The site on the flagellar protein FlgN from Campylobacterales posed a mixed chemical problem: its helices and loops offered leucine and isoleucine side chains, which favor nonpolar partners, alongside charged groups that are costly to bury unpaired. The binder was a nanobody, numbered here sequentially along its chain. All structures and effects were computed, with outcomes judged from interface scores rather than experiments.

Target sequence: MLHHYLQSAINDLRSLLAITRQDIEDIKEAKHQIIFSRTKTKDDLIASFENKKSLIDHEILKLTKERPETSLGDLLDQEATVLLGELRESLEDLKEENRRYARMVLAVSEFYNSLLERLLPPQTQDYSGKKHAPSSFLTLEA

Starting nanobody: QVQLQESGGGLVQPGGSLRLSCAASGTISSFYNMGWYRQAPGKERELVASILIFGATAYAESVEGRFTISRDNVKNTLYLQMNSLKPEDTAMYYCRDMFDSSWGQGTQVTVSS

Backbone model:
């Protein structure tokens, strides 16, 4: 059970990583429609991974409750230990690529907002797109 | 490789509350498997509370319902909220990465009238 959940979580993270890397390449080439076409797939993978997080923690909790003074290194077999290491690495890789993608999205959004401020009167200063996806970027294309 | 510093211990009356803190002084990985342990004089060290990789918590039966473990990933700090303290809770308290073999100096909790 635990090994299956670990492997499935790793597969979800690897798929998310591949999509994020493709989004990074596509944003460099202004392929915004292709990026948006992958949003549903990313959302489904995130939901799948969230489910696996809950299942993995539950299995580890069962092991820890049975032998509370024993370290996790001694409770887990070698395969589970290796899979946990791969999971950590995959999660850190995804976090780094997500930060990189977010910086690129923000930079593109800030460029267009700066250009608009030079061309339009300052009365449009209620915009604040720094915390989320650049939805203002999409409305400009309409 | 992360050094941990426990704090927040002290002397408290039965029924009182304390919050222990565990500050990390290095880079922390993308998730934790962290625990609070305690050792009373003449007894073995025991796991009291833990947060697992993705946030599930576990408690020793002797403290369940009275103690709450939590973490603040922004501050890199692990907490143990201890309510309804009993004389039996008197011990040196330690935080630790559950895979790591190293121990800090701990923080003393003393529950007496």
């Amino acid at each position: 059970m635990l090994h299956h959940y670990l492997q499935s979580a790793i597969n979800d993270l690897r798929s998310l990583l591949a999509i994020t890397r493709q989004d990074i390449e596509d944003i460099k080439e202004a392929k915004h429609q292709i990026i948006f076409s992958r949003t549903k797939t990313k959302d489904d993978l995130i939901a799948s991974f969230e489910n696996k997080k809950s299942l993995i923690d539950h299995e580890i909790l069962k092991l820890t409750k049975e032998r509370p003074e024993t370290s996790l290194g001694d409770l887990l077999d070698q395969e589970a230990t290796v899979l946990l290491g791969e999971l950590r690495e995959s999660l850190e890789d995804l976090k780094e690529e997500n930060r990189r993608y977010a910086r690129m999205v923000l930079a593109v959004s800030e460029f267009y907002n700066s250009l608009l401020e030079r061309l339009l009167p300052p009365q449009t200063q209620d915009y604040s797109g720094k915390k989320h996806a650049p939805s203002s970027f999409l409305t400009l294309e309409a | 490789q992360v050094q941990l510093q426990e704090s927040g211990g002290g002397l408290v009356q039965p029924g009182g509350s304390l919050r222990l803190s565990c500050a990390a002084s290095g880079t922390i990985s993308s998730f934790y498997n962290m625990g609070w342990y305690r050792q009373a004089p003449g007894k073995e060290r025991e796991l009291v509370a833990s947060i697992l990789i993705f946030g599930a918590t576990a408690y020793a039966e002797s403290v369940e319902g009275r103690f709450t473990i939590s973490r603040d990933n922004v501050k890199n700090t692990l907490y143990l909220q201890m309510n309804s303290l009993k004389p039996e809770d008197t011990a040196m308290y330690y935080c630790r990465d559950m895979f790591d073999s190293s121990w800090g100096q701990g923080t003393q909790v003393t529950v007496s009238s």

In the starting model, the binder's CDR2 lay against the target's Asp57, Ile60 and Leu61. CDR1 reached target Arg88 and Leu91, and CDR3 covered target Leu72. This was the first working design, and each design was made from and compared with the working design of the time.

## Design 1: positions 30 and 54

Ser30Gly in CDR1 and Phe54Tyr in CDR2 gave a large predicted loss. Ser30 had touched the target's Leu91 and Glu92, while Phe54 had nestled among its Phe49, Lys53, Ile56, Asp57 and Leu87. Burying a hydroxyl there may have been costly, but the new complex could not be modelled reliably.

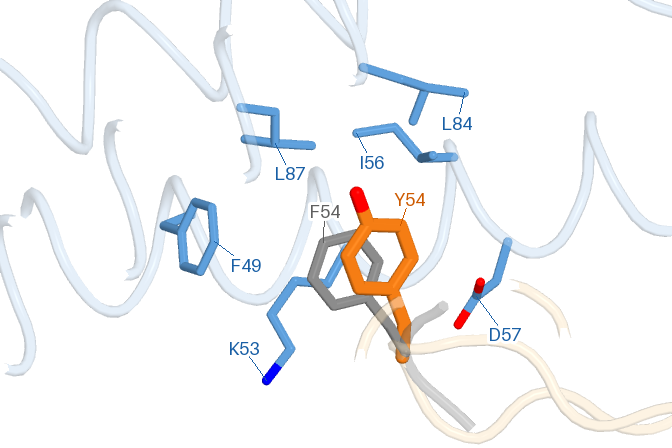
Phe54Tyr is overlaid on the earlier pose, with the old side chain gray, the new one orange and target residues, including Phe49, Ile56 and Leu87, blue. In every panel, a dashed line is a polar contact in that particular model; the description keeps to bonds found in a majority of the models.

## Design 2: positions 53 and 56

With Ile53Phe and Ala56Gln in CDR2, the nanobody was far inferior by the score. Both original backbones had hydrogen-bonded to target Asp57, and Ile53 had contacted target Ile60 and Leu84. Crowding was possible, though no trustworthy arrangement emerged to show it.

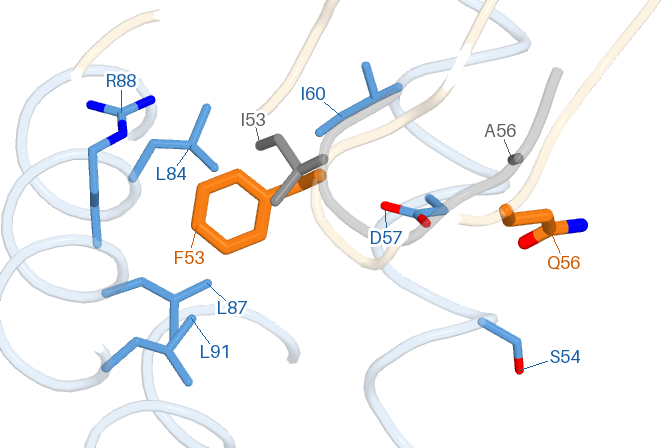
Ile53Phe and Ala56Gln appear with target Asp57, Ile60 and Leu84.

## Design 3: positions 52, 54 and 56

Leu52His, Phe54Glu and Ala56Asn produced a large predicted loss. Leu52 had rested on the target's Asp57, Ile60 and Leu61. All three replacements made CDR2 more polar, and glutamate near Asp57 risked charge repulsion, but the placement was too uncertain to assign blame.

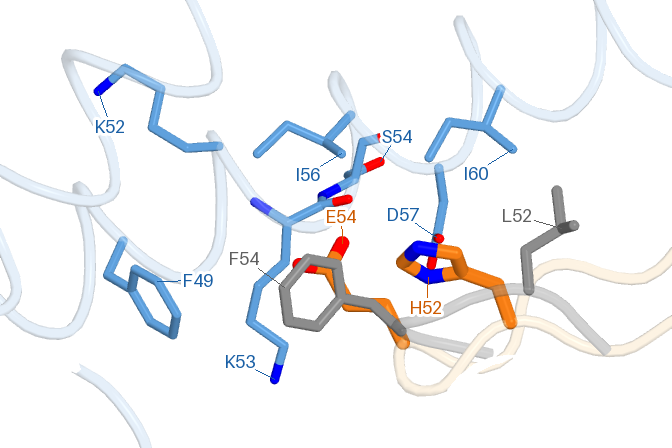
Phe54Glu and Leu52His are overlaid on the earlier pose near target Lys53, Asp57 and Ile60.

## Design 4: positions 55 and 99

Gly55Ser in CDR2 plus Phe99Asn in CDR3 was far inferior by the score. Gly55's backbone had bonded to target Asp57, and Phe99 had covered target Leu72, Gly73 and Leu76. Asparagine seemed a poor match for those leucines, although no dependable model resulted.

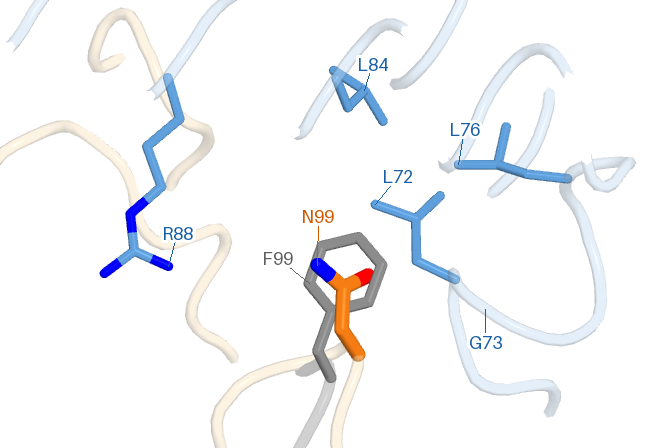
Phe99Asn is shown beside target Leu72, Gly73 and Leu76.

## Design 5: positions 32 and 52

Tyr32Asn in CDR1 and Leu52Gly brought a predicted gain and became the working design. Neither residue at 32 made a lasting target contact, and Gly52 only grazed the target's Asp57 and Leu61. The binder's Ile53 left target Ile60, while its Ser29 gained a hydrogen bond to target Arg88. Removing bulk may have let the loops settle differently.

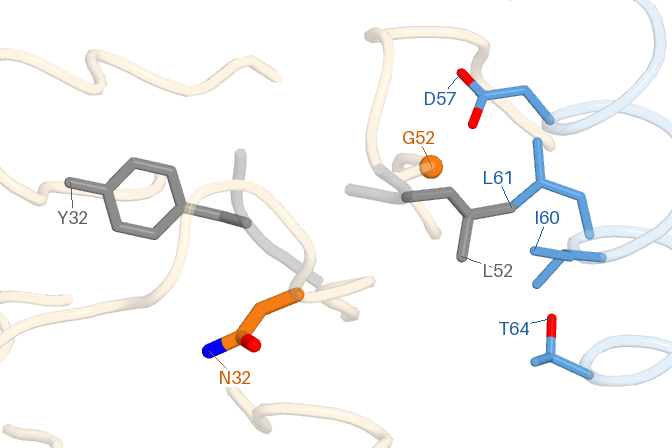
Leu52Gly and Tyr32Asn appear with target Asp57, Ile60 and Leu61.

## Design 6: positions 51, 56 and 99

A predicted loss followed Ile51Thr, Ala56Thr and Phe99Met. Thr51 lost a faint contact with target Leu61, Thr56 added a hydrogen bond to target Asp57, and Met99 missed target Leu76. In the framework, Arg45 gained a salt bridge to target Glu69, but Tyr37 and Leu47 lost interactions with target Pro68. The new polar bonds apparently did not repay these losses.

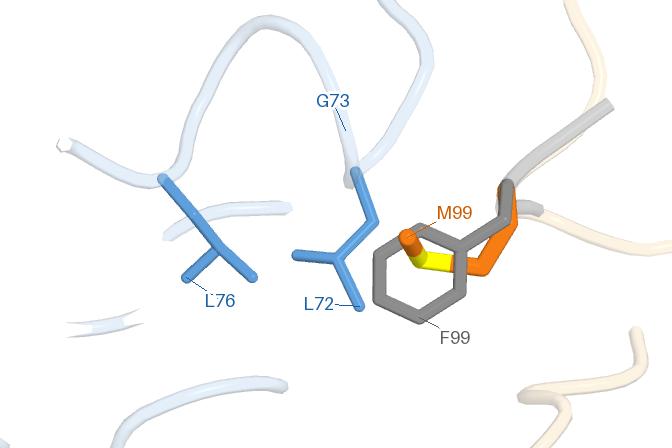
Phe99Met is drawn with target Leu72, Gly73 and Leu76.

## Design 7: positions 53, 56 and 59

Ile53Gly, Ala56Val and Tyr59Thr, all in CDR2, were together inferior by the score. Gly53 kept the backbone bond to target Asp57, Val56 reached target His58, and Thr59 lost a light touch on target Lys65. The binder's Phe31 also left target Leu87, perhaps because removing the isoleucine loosened nearby packing.

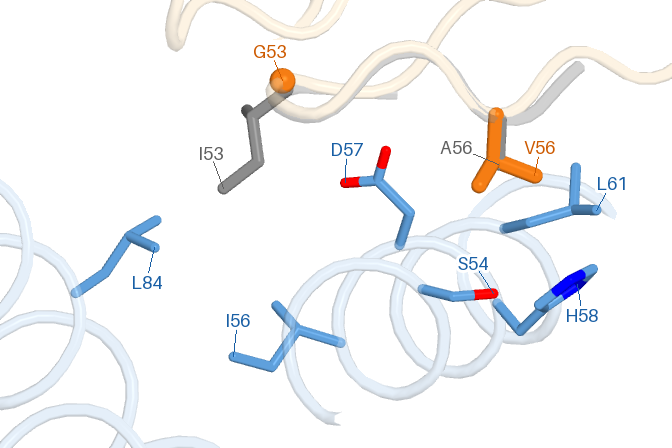
Ala56Val and Ile53Gly appear with target Asp57, His58 and Leu84.

## Design 8: positions 33, 56 and 58

Asn33Ala in CDR1, with Ala56Leu and Ala58Ser in CDR2, was superior by the score and was carried forward. Asn33 had pressed on target Leu72, whereas alanine only brushed it and Ile60. Leu56 extended to target His58 and Leu61, Ser58 lightly met target Leu61 and Lys65, and the binder's Ile53 regained target Ile60. Taking an amide off a leucine may have helped, as may the wider packing.

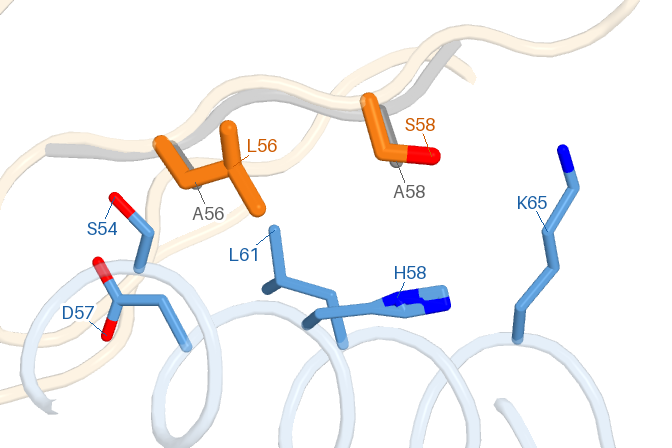
Ala56Leu and Ala58Ser are shown near target His58, Leu61 and Lys65.

## Design 9: positions 33 and 56

Ala33Val and Leu56Ala yielded a predicted gain, giving a new working design. Val33 sat against the target's Ile60 and Leu72, which alanine had hardly reached. Ala56 gave up target His58 and Leu61, Ile53 left target Ile60, and CDR3's Arg96 lost a backbone bond to target Glu69. Valine's nonpolar fit was the likeliest benefit, though it was not tested alone.

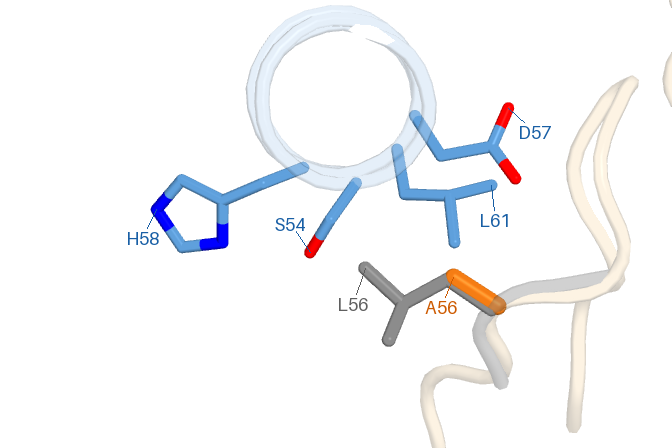
Leu56Ala is drawn beside target Asp57, His58 and Leu61.

## Design 10: positions 58 and 96

Ser58Ala with Arg96Pro was inferior by the score. Either residue at 58 contacted target Leu61, but proline lost arginine's hydrogen bond to the backbone of target Pro68. The binder's Met98 also left target Leu72, and its Phe54 left target Leu91. Proline may have distorted CDR3.

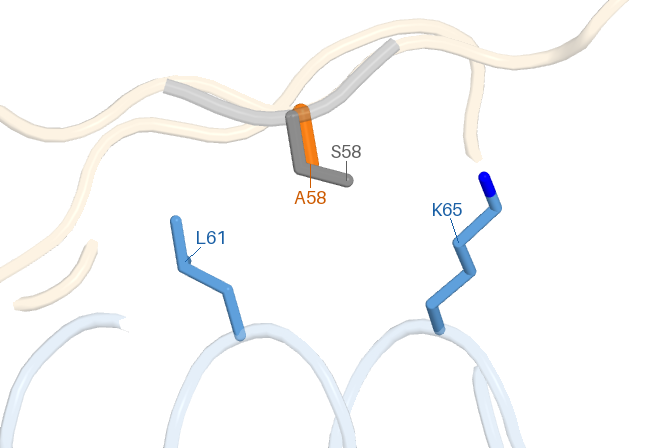
Ser58Ala appears with target Leu61 and Lys65.

## Design 11: positions 50, 54 and 99

Ser50Asn, Phe54Leu and Phe99Tyr caused a large predicted loss. Asn50, in CDR2, gained a hydrogen bond to target Thr64. Leu54 traded target Leu91 for Ile56, and Tyr99 traded target Leu76 for contact and a backbone bond with Gly73. The binder's Phe31 and Val33 lost target Leu91 and Ile60, respectively, suggesting that nonpolar packing mattered more than the added bonds.

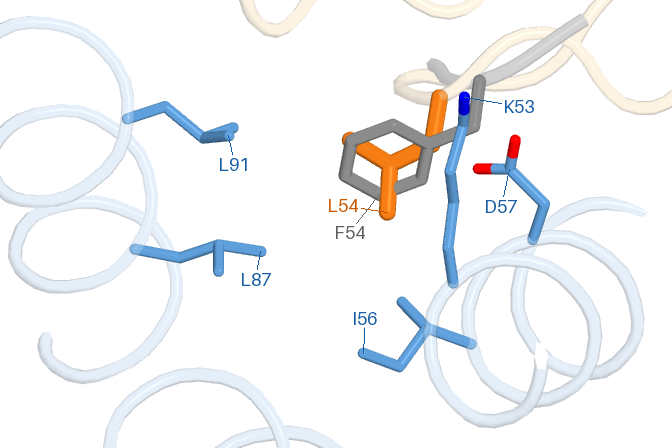
Phe54Leu is shown among target Ile56, Leu87 and Leu91.

## Design 12: positions 31 and 54

The pairing of Phe31Trp in CDR1 with Phe54Met was far inferior by the score. Trp31 kept the target's Leu87, Arg88 and Leu91 but lost Leu84, while Met54 missed target Leu91. Both replacements were hydrophobic, so shape probably mattered as well.

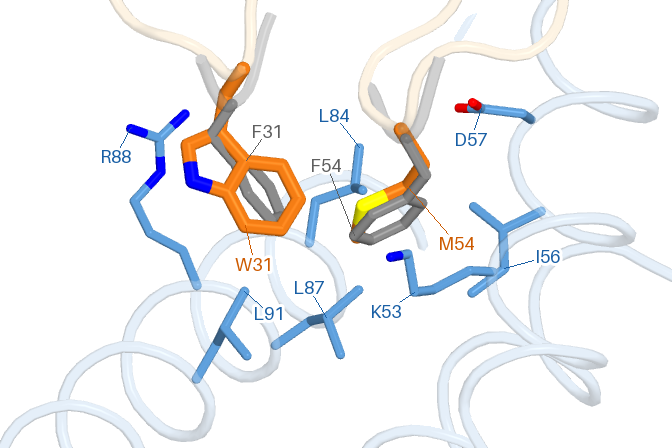
Phe54Met and Phe31Trp appear with target Leu84, Leu87 and Leu91.

## Design 13: positions 33 and 56

A large predicted loss came with Val33Met and Ala56Asn. Met33 additionally reached target Leu61, and Asn56 added a hydrogen bond to target Asp57, but the binder's Gly55 lost its own. Framework Trp103 picked up target Glu69 while Tyr37 and Leu47 lost interactions with target Pro68, hinting that the larger side chains shifted the nanobody.

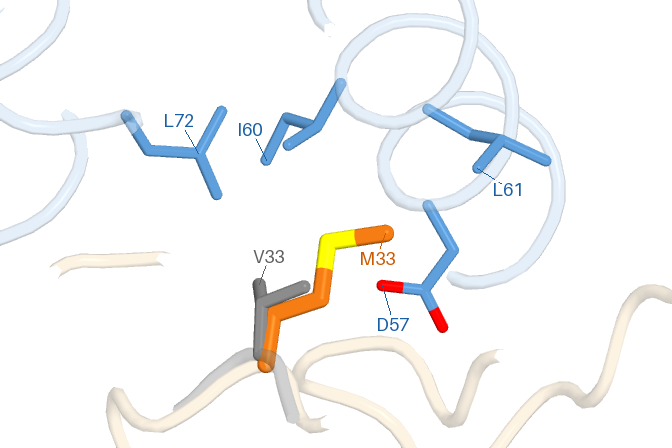
Val33Met is drawn with target Ile60, Leu61 and Leu72.

## Design 14: positions 54 and 100

Phe54Asn and Asp100Asn left the design far inferior by the score. Position 100, in CDR3, only skimmed target Ser71 either way. Asn54 added hydrogen bonds to target Asp57 and the Lys53 backbone but abandoned Leu87 and Leu91, which probably explained the loss.

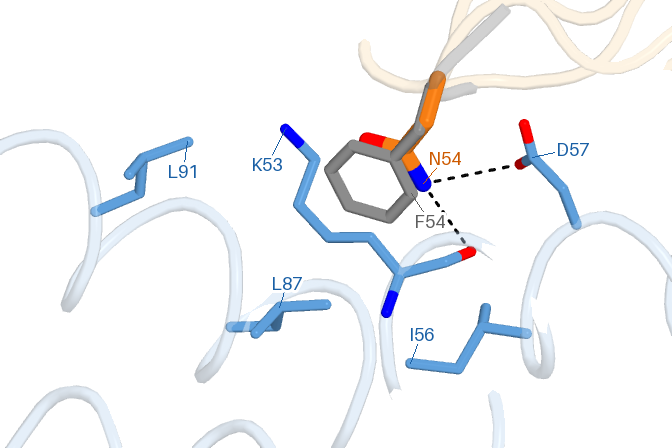
Phe54Asn is shown near target Lys53, Asp57, Leu87 and Leu91.

## Design 15: positions 56 and 59

Ala56Val with Tyr59Asp was about level by the score, so the working design stayed. Val56 added contacts with the target's His58 and Leu61, and Asp59 preserved tyrosine's backbone hydrogen bond to target Lys65. Bonds through the backbone may explain this tolerance.

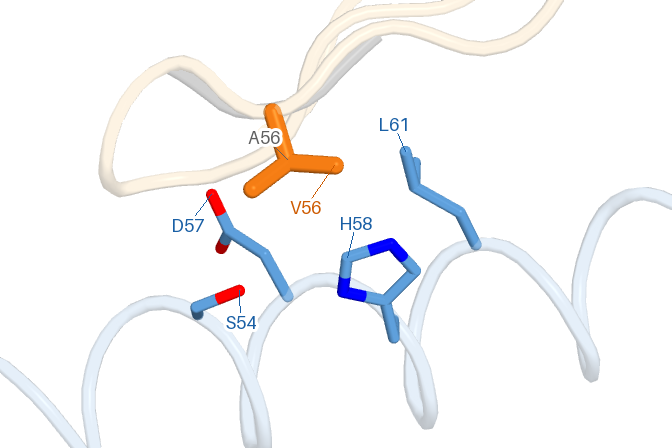
Ala56Val appears beside target Asp57, His58 and Leu61.

## What the predictions favored

Design 9 was the best overall, a large predicted gain over the start with a confidently modelled interface. It carried Tyr32Asn, Asn33Val, Leu52Gly and Ala58Ser.

Final sequence: QVQLQESGGGLVQPGGSLRLSCAASGTISSFNVMGWYRQAPGKERELVASIGIFGATSYAESVEGRFTISRDNVKNTLYLQMNSLKPEDTAMYYCRDMFDSSWGQGTQVTVSS

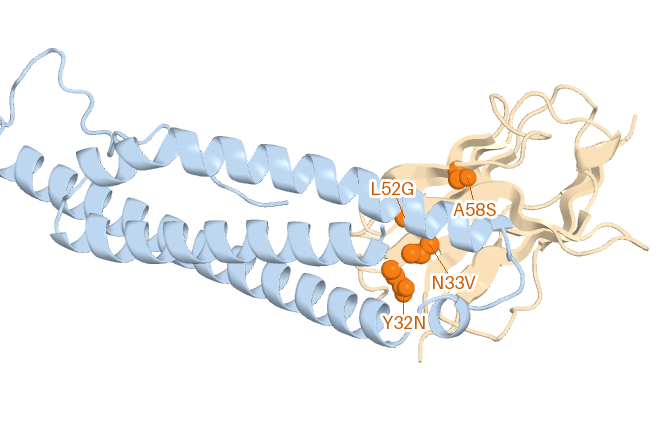
The final complex shows the target in pale blue, the binder in pale orange and side chains differing from the start as orange spheres.

The predictions favored phenylalanine at binder positions 31 and 54, over target Leu87 and Leu91, and at 99, over target Leu72 and Leu76. Every design replacing one was a predicted loss, although none did so alone. They also favored a compact nonpolar valine at 33, against target Ile60 and Leu72, and glycine at 52, which arrived together with Asn32.

The favored polar interactions included backbone bonds from binder residues 53 to 56 to target Asp57, with alanine sufficient at 56. Binder Ser29 bonded to target Arg88, Arg45 paired with target Glu69, and Tyr37 and Arg96 held the target's Pro68 backbone. The predictions argued against polar side chains at 54 or 56, proline at 96, and trading leucine packing for extra hydrogen bonds.